# Design review: a nanobody against a glyoxalase-like domain-containing protein

The nanobody covered a sheet of strands on the target, a glyoxalase-like domain-containing protein, along with the loops bordering that sheet. This surface mixed nonpolar and aromatic side chains with asparagines and acidic residues. All structures and binding effects described here were computed from modelled interfaces, and none was measured.

Target sequence: MDISDDGPELAPEWRDAGHNVCGILRGHGVSAVAELFVRAGWRSDSSSWEGYEVQTRWCRVELDPLDRAETLLNGVVDPGRLDVLASLLSRFGVGFVLELYDESGGLLREVTG

Starting nanobody: EVQLVESGGGLVQAGESLRLSCAASGSNPIVFSMGWYRQPPGKQREGVAAIFRRRTTAYAESVKGRFAISKANAKNTVYLQMNSLRPEDTAVYYCKVNLGFDGYWGQGTQVTVSS

Numbering runs sequentially along each chain and follows no antibody scheme. Each step made one edit to the parent sequence, meaning the best binder up to that point.

## The bordering loops and the face of the sheet

The first step changed binder Phe101 to Trp in CDR3, where the phenylalanine had rested against target Ala17. Binding held about steady, per the model, and the edit was not kept. The tryptophan lay against target Arg60 instead, so the larger ring may simply have traded one contact for another.

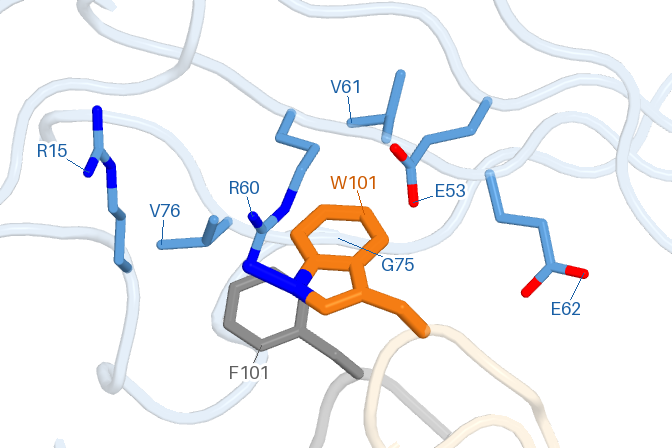
Phe101 to Trp, with the old side chain gray, the new one orange, and target residues including Glu53, Arg60 and Glu62 blue. Throughout, dashed lines are the polar contacts of just the one model drawn; the description keeps to bonds found in a majority of the models.

Binder Ile30 to Thr altered a CDR1 residue that grazed target Glu103, Ser104 and Gly105. The variant was predicted to bind about as strongly as the parent sequence, which stayed in place. Threonine made no lasting target contact. Elsewhere, binder Tyr37 gained a hydrogen bond to the backbone of target Pro65, and binder Gln44 lost its packing against target Glu50. Threonine shares isoleucine's branched beta carbon, which may have preserved the loop's shape.

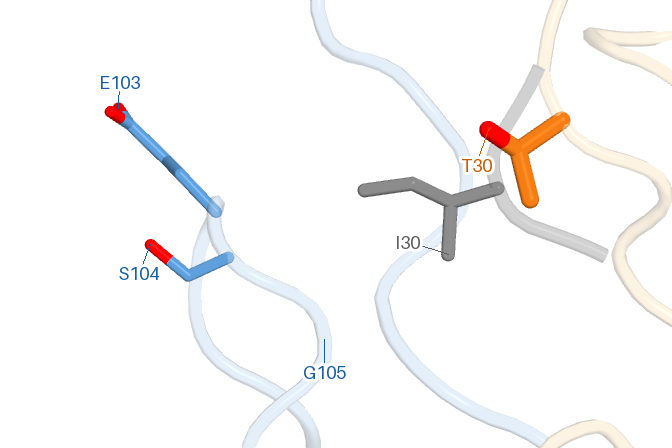
Ile30 to Thr, with target Glu103, Ser104 and Gly105.

Binder Ala50 to Lys replaced a CDR2 methyl group that sat against target Leu72. The change seemed to hurt predicted binding and was dropped. The lysine could not be placed with confidence, though a long, charged chain plausibly suited this close, nonpolar spot poorly.

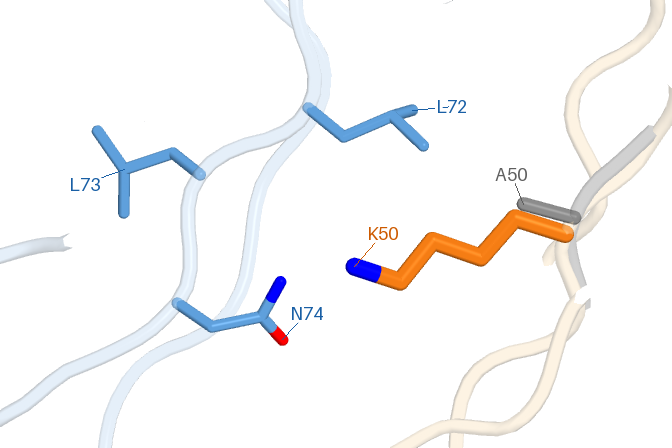
Ala50 to Lys, with target Leu72, Leu73 and Asn74.

Binder Arg54 to Thr shortened a CDR2 side chain that lay along target Tyr101 and Leu107. With threonine present, the binder's modelled hold tightened greatly, and this variant became the parent sequence. Thr54 still touched Leu107 and now both packed against and hydrogen-bonded to target Glu99. In CDR3, Phe101 gained contact with target Gly18, while Gly100 lost a backbone hydrogen bond to target His19. A short hydroxyl side chain probably met the carboxylate better than the long, flexible arginine could, despite arginine's complementary charge.

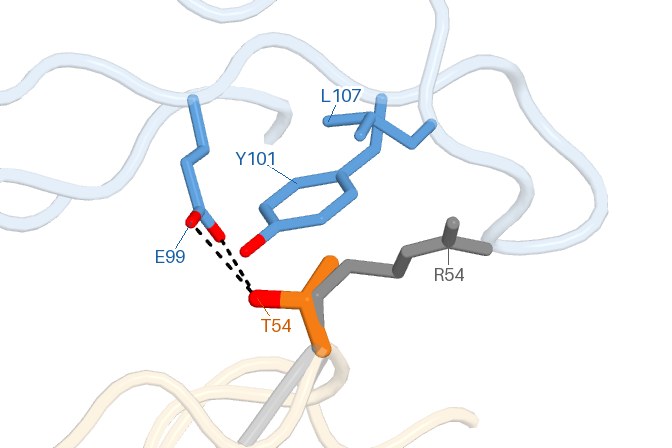
Arg54 to Thr, with target Glu99, Tyr101 and Leu107.

Binder Ile30 to Asn came next, with the isoleucine now resting on target Ser104. The modelled complex bound far less tightly than that of the parent sequence, and the edit was discarded. Asparagine had no stable target contact, but neither had threonine, so the loss of beta branching was a likelier cause than the missing contact alone.

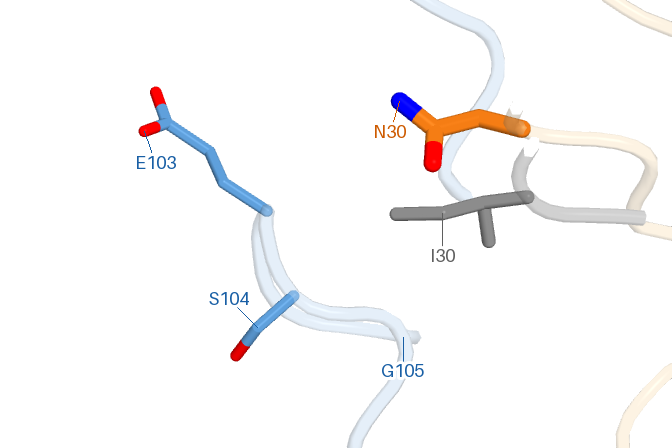
Ile30 to Asn, with target Glu103, Ser104 and Gly105.

Binder Ser33 to Asn enlarged a CDR1 residue that hydrogen-bonded to target Asn74. Binding dropped, per the model, and serine stayed. Asparagine also bonded to Asn74, but the main-chain hydrogen bond between binder Gly47 and target Leu66 disappeared. Fitting in the larger amide may have shifted the binder on the sheet.

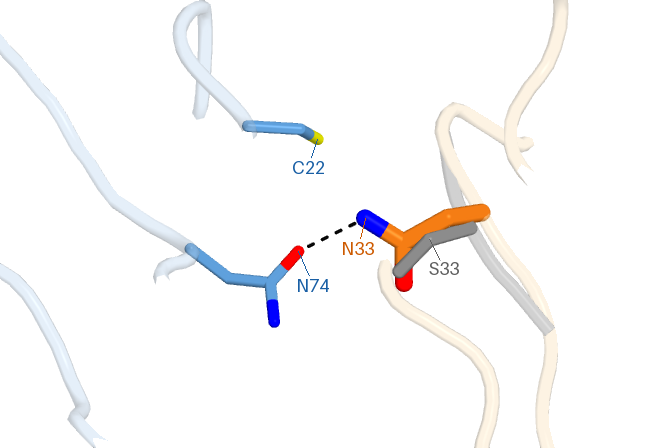
Ser33 to Asn, with target Cys22 and Asn74.

## The target's His19 loop, Leu72 and acidic strand

Binder Gly100 to Asn added a side chain where the CDR3 backbone hydrogen-bonded to the backbone of target His19. In the prediction, the variant seemed to bind about as strongly as the parent sequence, and it was not adopted. The backbone bond survived, perhaps because asparagine tolerates many of the turn conformations that glycine favors.

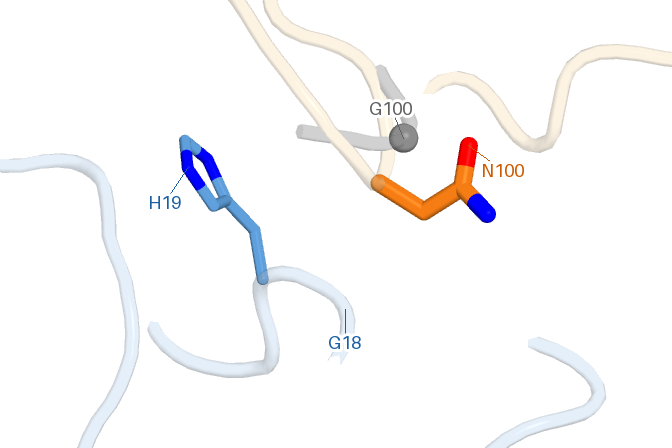
Gly100 to Asn, with target Gly18 and His19.

Binder Ala50 to Leu put a larger nonpolar group where alanine met target Leu72. The change seemed to hurt predicted binding badly and was rejected. No reliable placement emerged for the leucine, so contacts could not explain the result. Since lysine had also fared poorly, limited room was a reasonable inference.

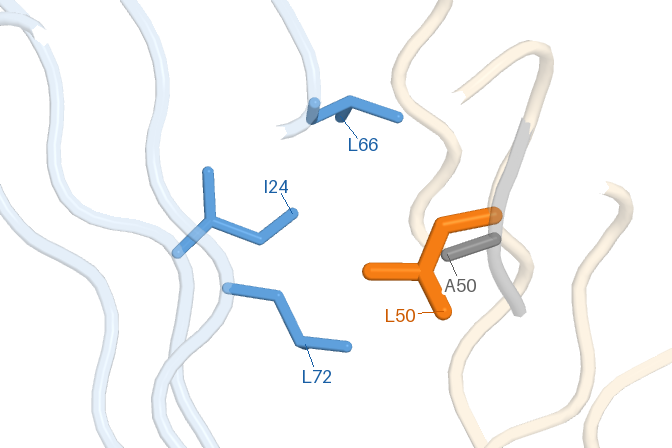
Ala50 to Leu, with target Ile24, Leu66 and Leu72.

Binder Lys96 to Asn replaced the CDR3 residue that formed salt bridges with target Glu62 and Asp64. With this edit, the computed hold loosened sharply, so lysine was retained. Asparagine found no steady partner, and binder Asp102 came close to the like charge of target Glu53. Binder Gly100 lost its backbone bond to target His19, and binder Phe101 left target Ala17 and Gly18. The lysine probably both offset the acidic strand's charge and held CDR3 in position.

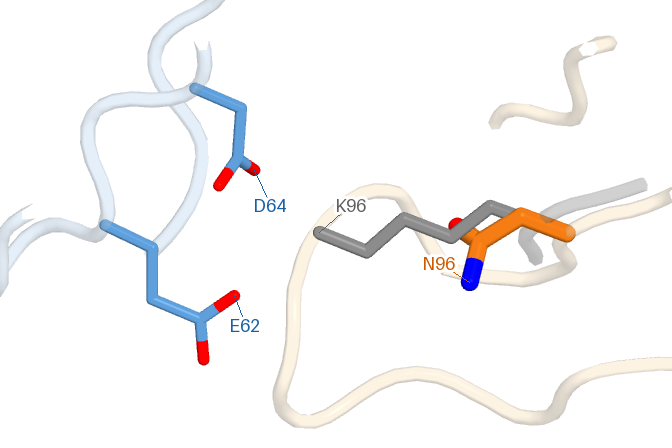
Lys96 to Asn, with target Glu62 and Asp64.

## The CDR1 edge, the central strands and the CDR3 turn

Binder Pro29 to Ala changed a CDR1 residue with no sustained target contact. The resulting complex was predicted to bind more tightly, and the edit joined Thr54 in the parent sequence. Alanine made no sustained contact either, leaving the gain unexplained by contacts. Removing proline's backbone constraint may have let the loop settle more favorably.

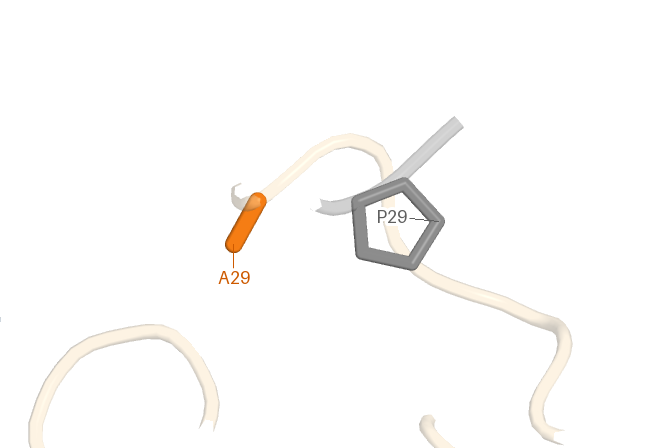
Pro29 to Ala, with no target residue near enough to be drawn.

Binder Phe52 to Leu replaced a CDR2 ring that covered target Cys22, Gly23, Ile24 and Glu99. Binding fell, per the model, and the edit was set aside. Leucine kept these contacts except Cys22. Binder Thr56 lost its hydrogen bond to target Glu99 and binder Tyr94 left target Trp49, although binder Gln44 gained a hydrogen bond to target Glu50. The broad, flat ring probably filled the space above Gly23 better than leucine did.

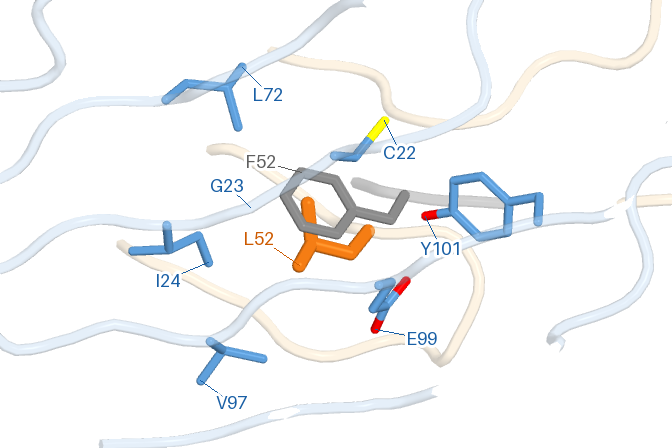
Phe52 to Leu, with target residues including Cys22, Gly23, Ile24 and Glu99.

Binder Gly100 to Leu returned to the residue whose backbone paired with that of target His19. The variant was predicted to bind far less strongly than the parent sequence and went no further. Leucine kept the pairing and added contact with target Gly18, but the backbone of binder Phe101 lost its hydrogen bond to His19. Leucine may have strained a turn that glycine and asparagine could both adopt.

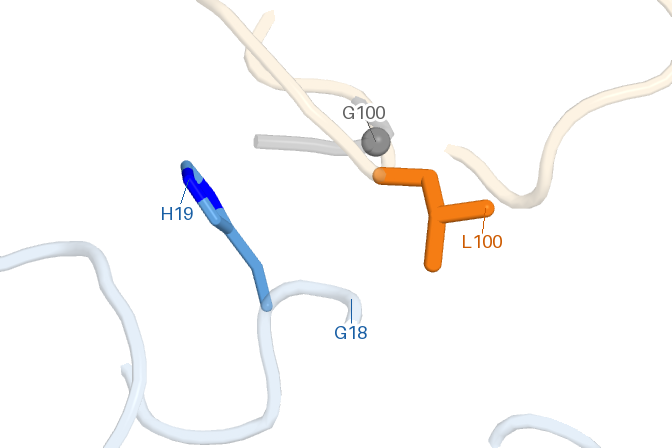
Gly100 to Leu, with target Gly18 and His19.

Binder Ile30 to Gly removed a side chain that by now lay against target Ser104 and Gly105. The change seemed to do considerable harm to modelled binding and was not kept. Glycine had no persistent target contact. Binder Gln44 gained a hydrogen bond to target Glu50, and binder Tyr94 lost touch with target Trp49. Without a branched side chain here, CDR1 was probably less well ordered.

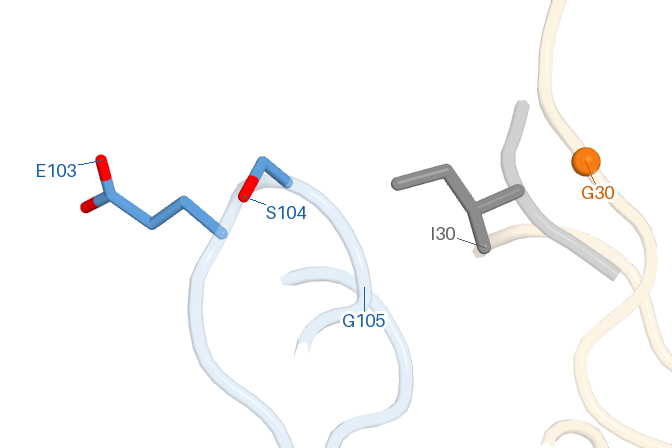
Ile30 to Gly, with target Glu103, Ser104 and Gly105.

Binder Ile30 to Val trimmed the same side chain where it met target Ser104 and Gly105. With valine present, the expected hold stayed about the same, and isoleucine remained. Valine only brushed target Glu103, Ser104 and Gly105. Taken with threonine, asparagine and glycine, this suggested that beta branching mattered more than close contact with the target loop.

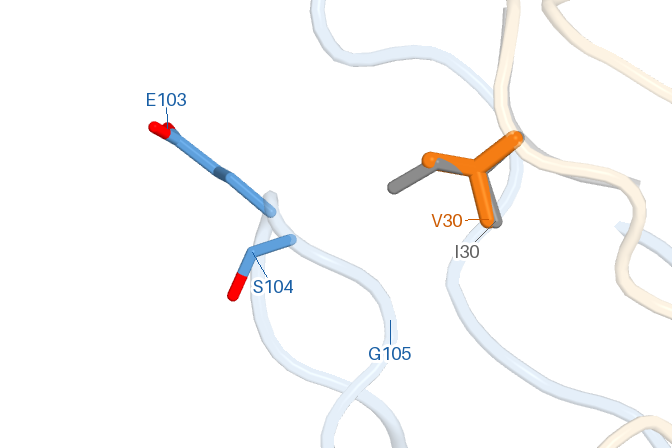
Ile30 to Val, with target Glu103, Ser104 and Gly105.

## The patch around target Ile24

Binder Ala58 to Trp introduced a large ring in CDR2, where alanine touched target Ile24. The computed complex bound less tightly than that of the parent sequence, and alanine stayed. Tryptophan reached target Ile24, Leu66 and Glu70 and hydrogen-bonded to Glu70, while binder Tyr37 met target Leu66 and binder Phe52 met target Leu72. However, binder Ala50 lost Leu72, and the backbone of binder Glu61 lost its hydrogen bond to target Asp67. The added contacts apparently came at the cost of the existing fit.

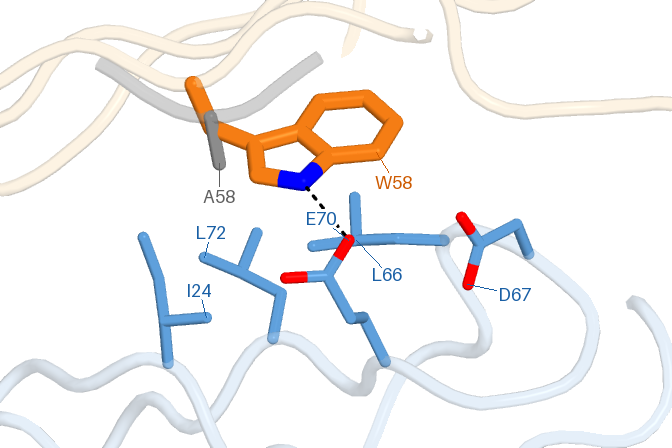
Ala58 to Trp, with target Ile24, Leu66, Asp67, Glu70 and Leu72.

Binder Ala58 to Leu replaced the same methyl group beside target Ile24. Binding dropped steeply, per the model, and the edit was discarded. Leucine touched Ile24, but binder Phe52 no longer did, which suggested crowding. Size alone was not the explanation, since the larger tryptophan had cost less, perhaps because its new contacts partly compensated.

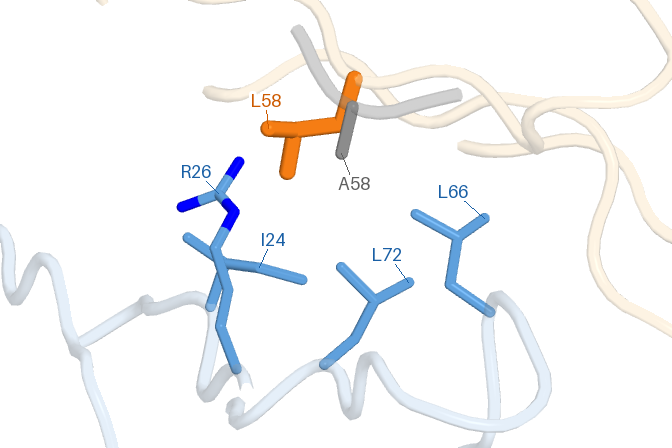
Ala58 to Leu, with target Ile24, Arg26, Leu66 and Leu72.

## The surface from target His19 to Leu72

Binder Phe32 to Ile exchanged a CDR1 ring that lay against target His19 and Tyr101. The variant was predicted to bind more strongly than the parent sequence, and the edit was carried forward with Ala29 and Thr54. Isoleucine touched the same residues, so no new partner accounted for the gain. A compact aliphatic group may have fitted more easily beside the target's rings.

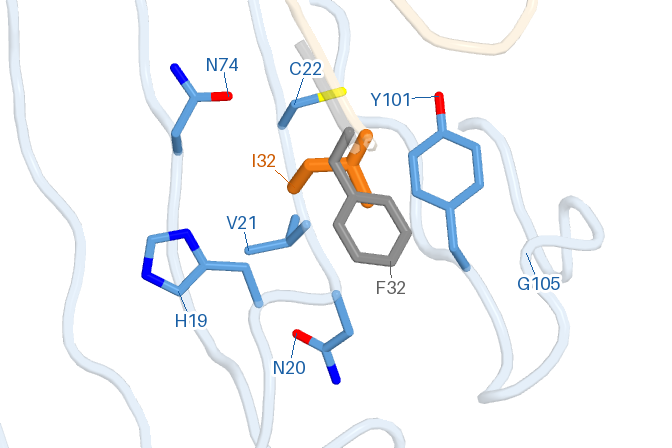
Phe32 to Ile, with target residues including His19, Asn20 and Tyr101.

Binder Ala50 to Val modestly enlarged the side chain facing target Leu72. The change seemed to do little to predicted binding, and alanine was retained. Valine preserved the Leu72 contact, so the site apparently had room for a short branched group, though not for leucine or lysine.

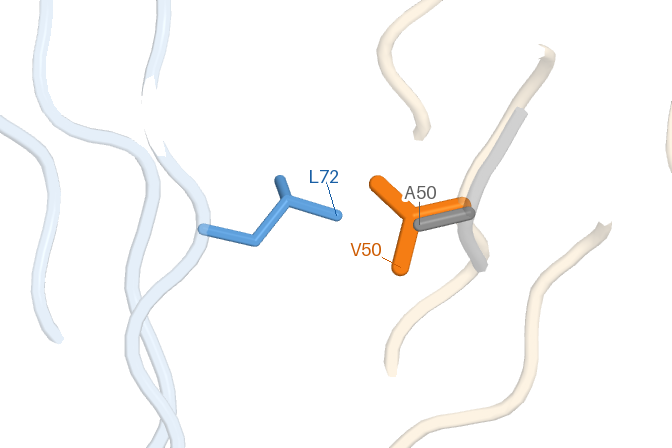
Ala50 to Val, with target Leu72.

Binder Asn98 to Ile replaced a CDR3 amide that rested against target Asn74. With isoleucine present, the modelled hold loosened, and the edit was dropped. Isoleucine kept the Asn74 contact and added one with target His19, so the contacts gave no clear cause. A nonpolar, branched group may have suited these polar neighbors less well.

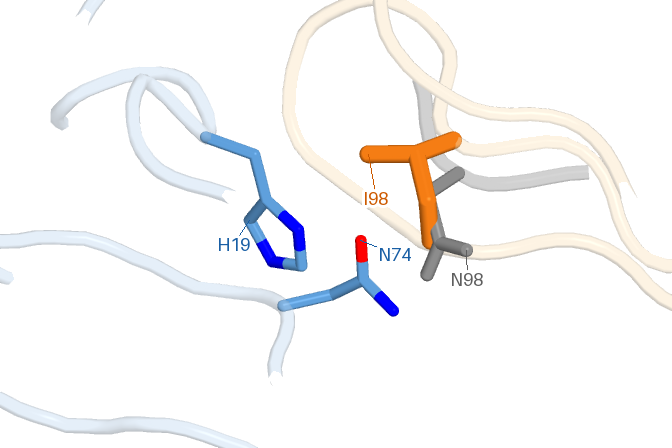
Asn98 to Ile, with target His19 and Asn74.

## The whole interface

The best design combined Pro29 to Ala, Phe32 to Ile and Arg54 to Thr. It was predicted to bind far better than the starting nanobody, and its interface was modelled with confidence.

Final nanobody: EVQLVESGGGLVQAGESLRLSCAASGSNAIVISMGWYRQPPGKQREGVAAIFRTRTTAYAESVKGRFAISKANAKNTVYLQMNSLRPEDTAVYYCKVNLGFDGYWGQGTQVTVSS

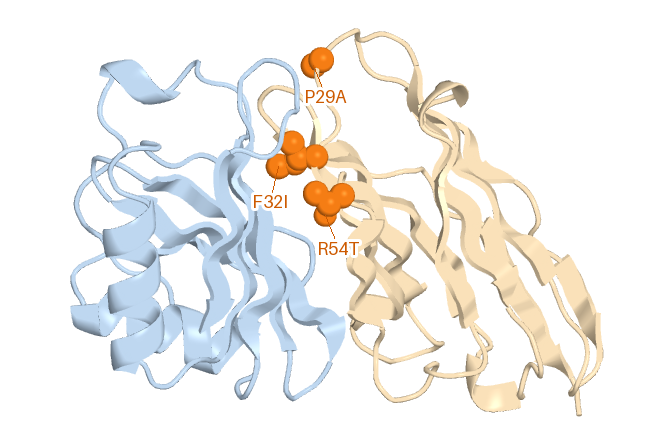
The final complex, with the target pale blue, the binder pale orange, and side chains that differ from the start as orange spheres.

The predictions favored well-placed partners for the target's acidic residues: a positive side chain at binder position 96 for target Glu62 and Asp64, and a short hydroxyl side chain at 54, alongside Thr56, for target Glu99. Across the sheet, they favored a binder with an aromatic ring at 52, alanine or valine at 50, and alanine at 58. Beside target Asn74, the binder's small polar Ser33 and Asn98 did better than the replacements tried.

In the binder's loops, the predictions preferred alanine to proline at 29, a beta-branched residue at 30, isoleucine to phenylalanine at 32, and glycine or asparagine at 100. The framework also took part, with Arg45 and Trp105 against target Trp49 and Gly47 bonded to the backbone of target Leu66, though no edit tested those positions.

The binder edits to avoid, by these predictions, were long or bulky side chains at 50 and 58, leucine at 52 or 100, and loss of the charge at 96 or the branching at 30. Added contacts often came with weaker predicted binding, particularly when existing packing or backbone hydrogen bonds were lost.